The target is a bacterial phosphoglycerate mutase.

Target sequence: MKKLLFFFLFAVLSLSGLNAQNILGTSDSATLIFVRHAEKADDGTRNPPLTKEGEARAERIKAMLKKAYSKVDAVYSTEYKRTELTALPTSKEFDLEIQSYDPRAPKVFIKKLVKDHQGEVVLIVGHSNTTPFLVNMVIGEEKFVQLDESAYDDVFIVKSKEVGKGTVEVKSSAIKK

Starting binder sequence: NTLPERIDFLLRQYEAKDREEYIEILEEAKRKGIDPEVIRILELAVDGNYKESDEELDEYLHK

In silico complex, binder last:
Amino acid sequence: MKKLLFFFLFAVLSLSGLNAQNILGTSDSATLIFVRHAEKADDGTRNPPLTKEGEARAERIKAMLKKAYSKVDAVYSTEYKRTELTALPTSKEFDLEIQSYDPRAPKVFIKKLVKDHQGEVVLIVGHSNTTPFLVNMVIGEEKFVQLDESAYDDVFIVKSKEVGKGTVEVKSSAIKK
Amino acid sequence: NTLPERIDFLLRQYEAKDREEYIEILEEAKRKGIDPEVIRILELAVDGNYKESDEELDEYLHK
């Protein structure tokens, strides 16, 4: 009886799985870390860089991710200086290229993001309305509103195997005392 | 008036084929009491100010 049960278990794993990596990957969520861009300068343009305070926050976000995770596997940003500069310390730390995304096609982006990054850790840098909108889409509920224009601290740690069924924890990139 | 509702109204402008469809989007947004910033963007499109509407939509998505 025990030998027959062991044989069935081994045969099921062999038949259902073409490789062990797929079995392990289906048990692991994508870990999607959403942030708004850090503090932007006021230079009268539509595409300002970060302030010194914003640069320091971008470094703190990288430090948080390096402390919490052994690896960051991808970094995404919109095509703005402030979002790219917020992503830059993390992209350099983990030797990653910053990938662009278009917030005008959010469903396509979120579907790809969740599908492509199962078992992986990803940073996504966005904006005060599009960041909480993308988080809500992954978790499948309207939990977050547009961020206040003075709000830069929120770090949305979203875990998901499937769009609309994610969970979220919110941490802070604020200076700790 | 939720964040997904506000974004959805703006993105529907890309599917509108004529002024009647722009008006329909705007009137629905008004009935739902959608945020005045979104209403202003939709009004620009209804008034034929398509470049201004697109620029304001872009600014809205990239705050």

Binding was never measured; every structure and effect described here comes from a prediction model.

Problem: The first round makes E15Y in the binder's first helix. Is it positive, negative or null for predicted affinity?

Solution: Positive, most likely. The starting design has no reliable placement on the target, whereas Y15 hydrogen-bonds to the backbone of target R104, in a loop, and may anchor the binder there. This variant becomes the parent, the best design so far, on which further mutations are made and judged.

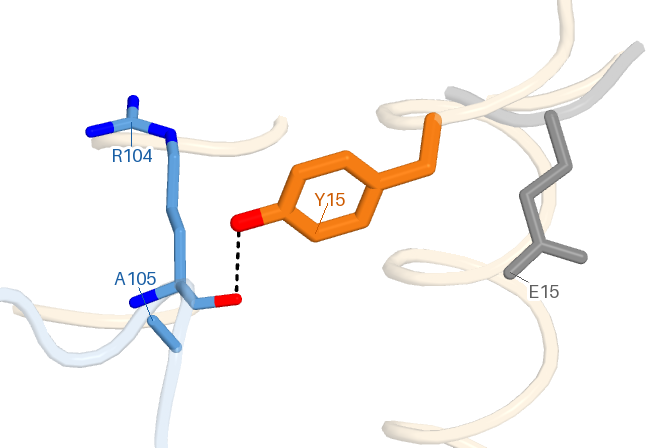
E15Y beside target R104 and A105, with the old side chain gray, the new one orange and target residues blue. Only one of the repeated predictions is pictured each time, with dashes for its possible hydrogen bonds; the text goes by what most predictions agree on, which may be fewer bonds.

Problem: Does K63R, at the binder's C-terminus, weaken predicted binding?

Solution: No, it is essentially unchanged. Either residue hydrogen-bonds through its backbone to target R36 and H37 and rests against target E149, so the two long, positive side chains seem interchangeable here. Binder Y60 gains contact with target N129, but the parent stays.

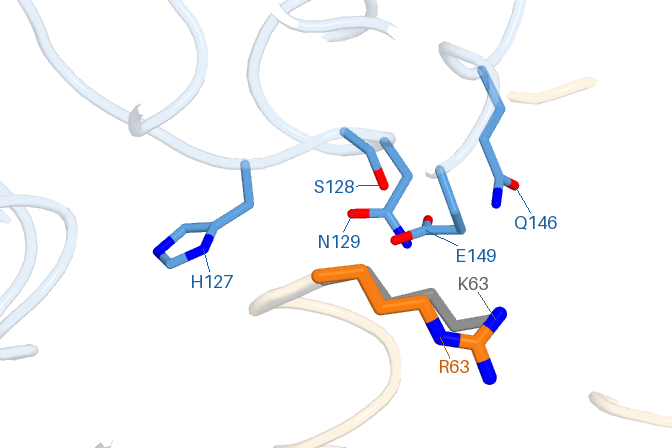
K63R near target H127, S128, N129 and E149.

Problem: Y14P+Y60F+L61W+K63R alters the first helix and the C-terminal end. Does it help, hurt or leave modelled binding alone?

Solution: It hurts badly, and the binder can no longer be placed with confidence. In the parent, Y14 lies against target R104, while the backbones of Y60 and L61 hydrogen-bond to target N129 and T130. Proline may disrupt the helix and tryptophan may crowd T130, but no single mutation can be blamed.

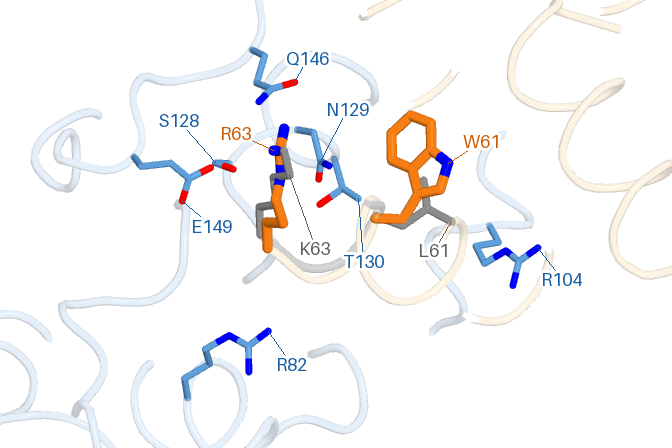
L61W and K63R near target R82, S128, N129, T130 and E149.

Problem: L3V+E59D shortens side chains in the first and fourth helices. Keep or toss?

Solution: Keep; predicted binding improves, making this the parent. L3 touched target N129, P132, F133 and Q146; V3 meets N129, V145 and L147 and forms a backbone-to-backbone hydrogen bond with V145. D59 preserves the salt bridge to target R46, and binder D54 gains a backbone hydrogen bond with target R104. The rearranged N-terminus may explain the gain, though neither mutation is tested alone.

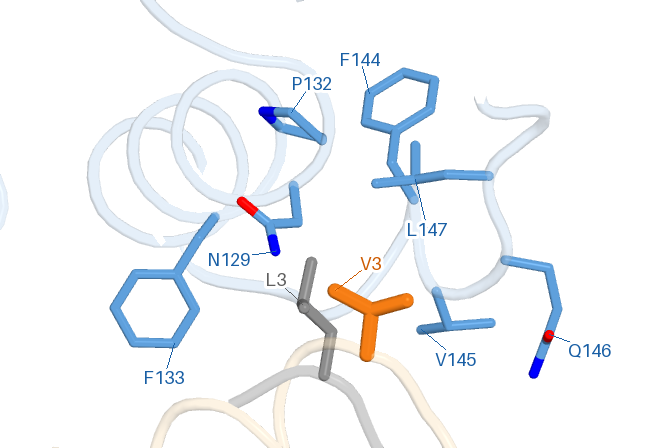
L3V among target N129, P132, F133, V145, Q146 and L147.

Problem: For modelled binding, is T2A+Y15V, in the N-terminal loop and first helix, an upgrade or a downgrade?

Solution: A steep downgrade, leaving no trustworthy binding mode. T2 leaned on target V145, and Y15 both touched and hydrogen-bonded to target R104. Valine has neither tyrosine's reach nor its hydroxyl, a plausible cause, although T2A may contribute.

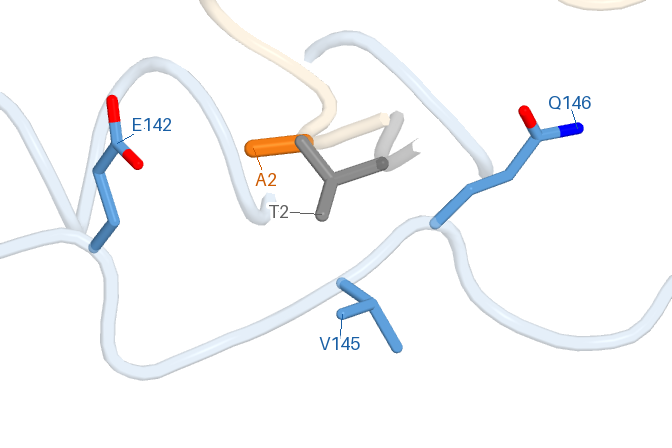
T2A near target E142, V145 and Q146.

Problem: Rate Y15S+D54W, in the first and fourth helices, as positive, negative or null for predicted affinity.

Solution: Strongly negative, with the complex no longer dependably modelled. Both original residues engaged target R104, D54 through a salt bridge and a backbone hydrogen bond. Serine is probably too short to replace tyrosine, and tryptophan has no charge to pair with arginine. Their separate effects are unknown.

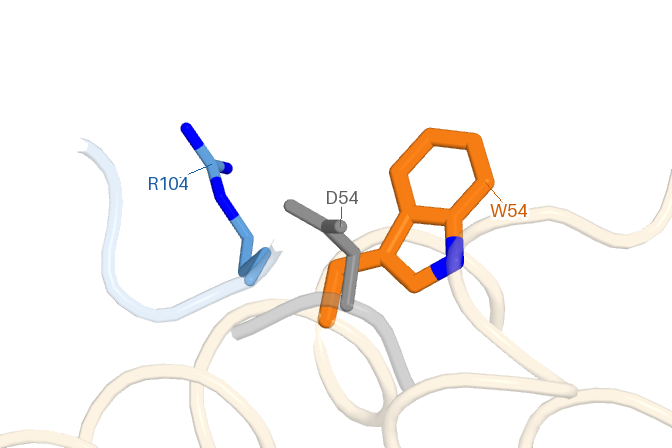
D54W beside target R104.

Problem: Is Y15E alone expected to make the parent a weaker binder?

Solution: Yes, far weaker. Restoring the original glutamate removes the ring and hydroxyl that met target R104, and the binder's placement becomes uncertain again. A negative charge near this arginine is apparently no substitute for tyrosine.

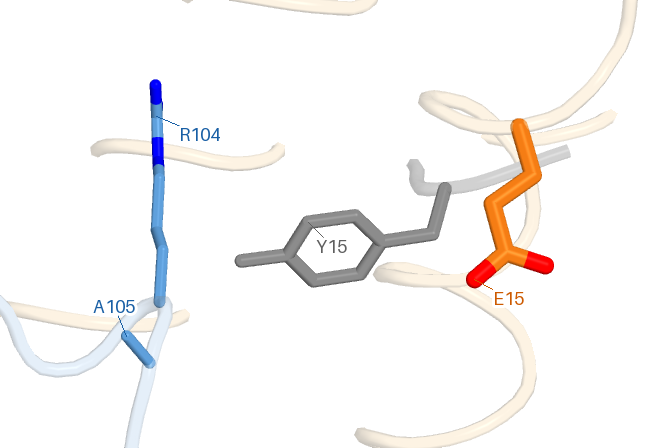
Y15E beside target R104 and A105.

Problem: In the model, does V3T, at the start of the first helix, help, hurt or do neither?

Solution: It hurts. T3 keeps the contact with target N129 and the backbone bond to V145, but no longer nestles against V145 and L147. Trading a methyl for a hydroxyl probably suits these nonpolar neighbours poorly. Farther away, binder D54 and L57 lose their hold on target R104.

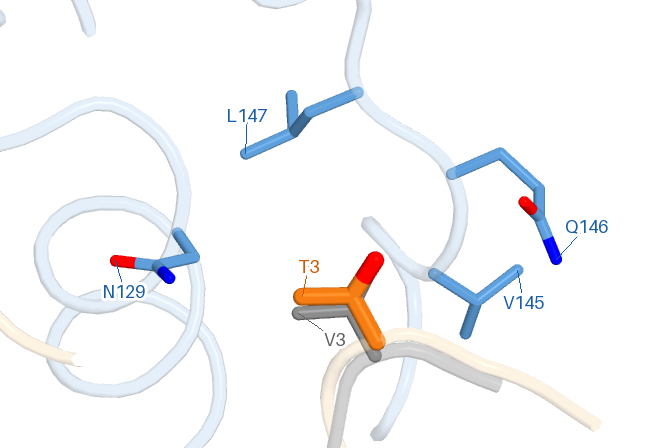
V3T among target N129, V145, Q146 and L147.

Problem: L57M+D58E changes neighbours in the fourth helix. Keep or toss?

Solution: Toss; predicted binding is much worse, and no convincing complex emerges. L57 sat against target R104, while D58 formed salt bridges with target R46 and R104 and a hydrogen bond with Y80. Glutamate's extra carbon could misalign that network, but methionine may share the blame.

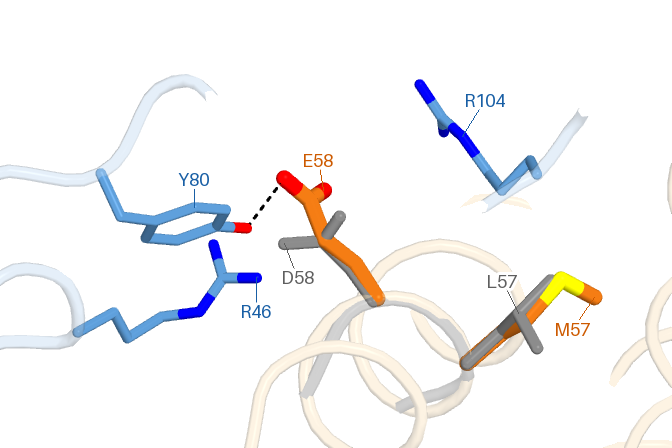
L57M and D58E near target R46, Y80 and R104.

Problem: Is P4K, early in the first helix, an upgrade or a downgrade for predicted binding?

Solution: An upgrade, and the new parent. Like the proline, K4 touches target F133 and E142. Binder residues 2 to 4 let go of target V145, backbone bond included, as T2 moves onto E142 and V3 onto F133. Lysine's positive charge may suit the acidic E142, although no salt bridge appears.

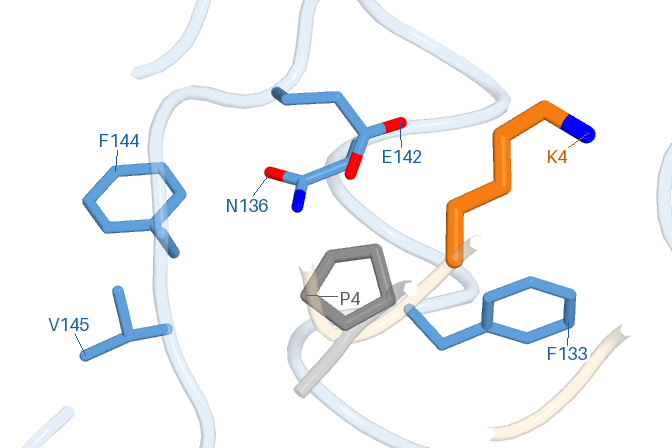
P4K near target F133, E142 and V145.

Problem: Rate Y15F as positive, negative or null for computed affinity.

Solution: Negative, most likely, so the tyrosine stays. Without the hydroxyl, the hydrogen bond to the backbone of target R104 disappears, and F15 only grazes that residue. The loss is milder than with glutamate, suggesting that ring and hydroxyl both contribute.

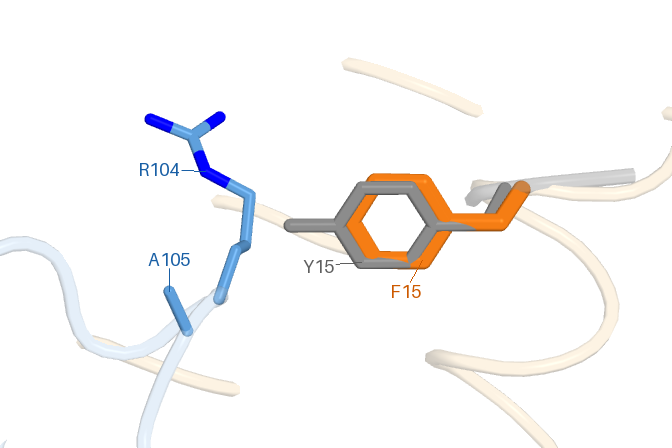
Y15F beside target R104 and A105.

Problem: Does I7V, in the first helix, weaken predicted binding?

Solution: Yes. I7 reaches target N129, T130 and F133, whereas V7 reaches only F133. Isoleucine's extra carbon probably fills space against this target helix, and it is retained.

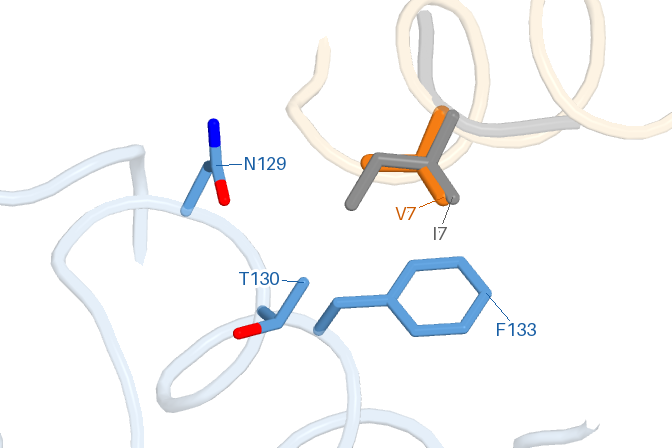
I7V facing target N129, T130 and F133.

Problem: Is D59Y, in the fourth helix, expected to help, hurt or be neutral?

Solution: Neutral, so the parent stands. Y59 lies against target R46 instead of forming a salt bridge. Binder D58 also loses its bridge to R46, but binder E56 gains one, which may compensate.

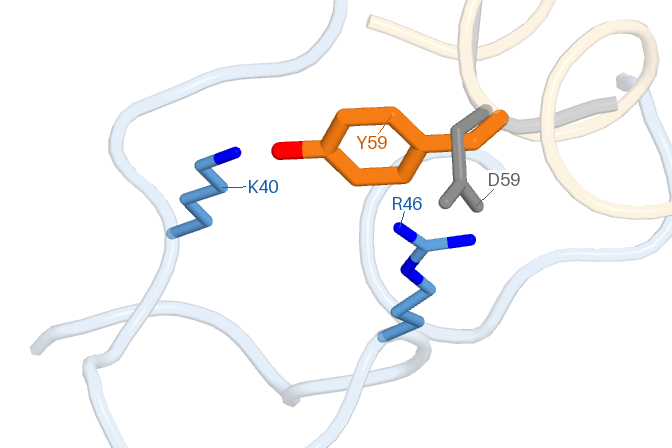
D59Y near target K40 and R46.

Problem: V3L+Q13M+E24R+K63R spans the first two helices and the C-terminus. Keep or toss?

Solution: Keep; modelled binding improves, and this becomes the parent. V3 touched target N129 and F133, while L3 settles against P132, F133 and Q146. R63 retains lysine's contacts and adds a backbone-to-backbone hydrogen bond with target S128. Binder K4 gains a backbone bond to target E142, and binder I7 slips off T130.

Positions 13 and 24 make no lasting target contact before or after. The chain ends are therefore the likelier source of the gain, but K63R alone was neutral earlier, and no mutation can claim the credit.

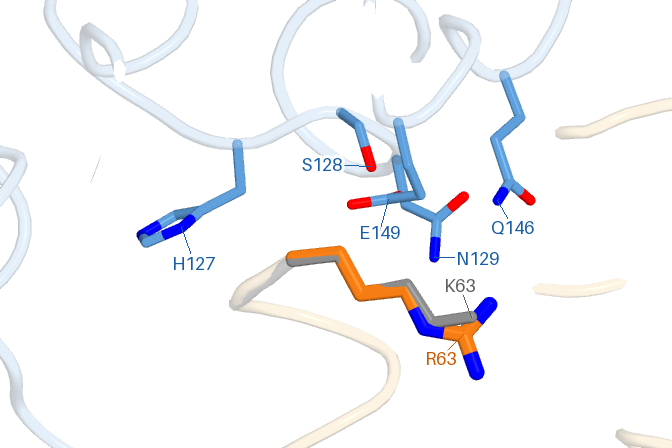
K63R near target H127, S128, N129 and E149.

Problem: D8Q+Y15L+Y60H+R63S alters the first helix and the C-terminal end. Upgrade or downgrade for predicted binding?

Solution: A severe downgrade, with no credible docked arrangement. D8 only brushed target F133, but Y15 bonded to target R104, Y60 engaged N129, and R63 met R36, H37, S128 and E149. Losing Y15 is a reasonable suspect given earlier rounds, though the other mutations could matter too.

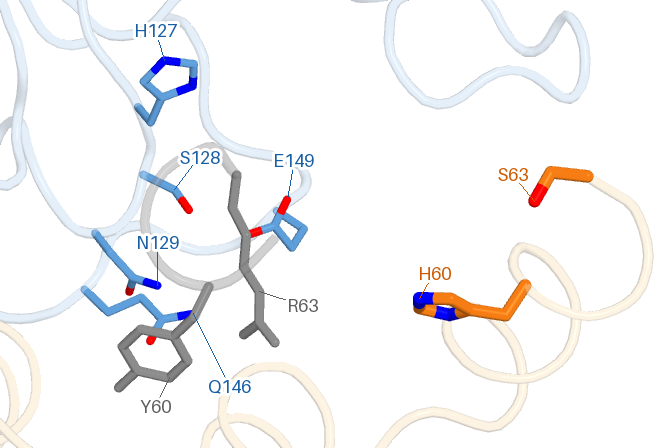
Y60H and R63S near target S128, N129 and E149, with the variant laid onto the parent's pose.

Problem: Rate K30R+P36A, in the binder's second and third helices, as positive, negative or null for predicted affinity.

Solution: Null, most likely. Neither position keeps in touch with the target before or after, which probably explains the indifference. Binder L3 picks up contact with target N129, but the parent is retained.

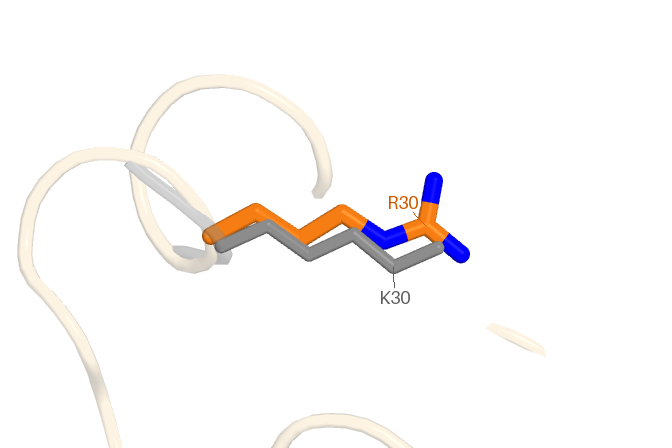
K30R, with no target residue close enough to be drawn.

The best design overall comes from the V3L+Q13M+E24R+K63R round. It has a confidently modelled interface and is predicted to bind far better than the start. It carries P4K+Q13M+E15Y+E24R+E59D+K63R, with position 3 back at leucine.

Final sequence: NTLKERIDFLLRMYYAKDREEYIRILEEAKRKGIDPEVIRILELAVDGNYKESDEELDDYLHR

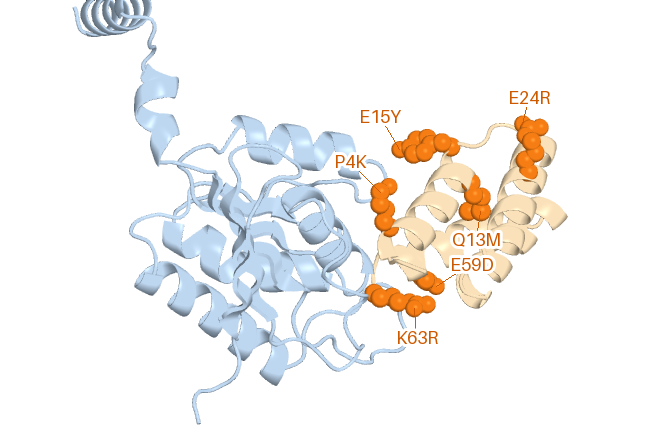
The final complex, target pale blue and binder pale orange, with side chains that differ from the start as orange spheres.

The predictions favor a binder that grips this target with its first helix and its C-terminal end. The clearest preference is tyrosine at binder position 15, bonding to the backbone of target R104, with binder L11 and Y14 against the same arginine. Around target F133, they favor nonpolar side chains: leucine or valine at binder position 3 and isoleucine at 7. Lysine is preferred to proline at 4, beside target E142.

At the other end, binder D58 ties together target R46, R104 and Y80, while position 59 accepts an acid or tyrosine. Binder residues 60 to 63 hydrogen-bond through their backbones to target N129, T130, R82, H127, R36 and H37. H62 also fits against target T78, Y80 and P103, and either lysine or arginine serves at 63, next to target E149.

The predictions argue against replacing Y15, putting polar threonine at 3 or shortening I7. Combinations that alter D54, L57 and D58, or Y60 and L61 also fare badly, although those positions are never tested singly.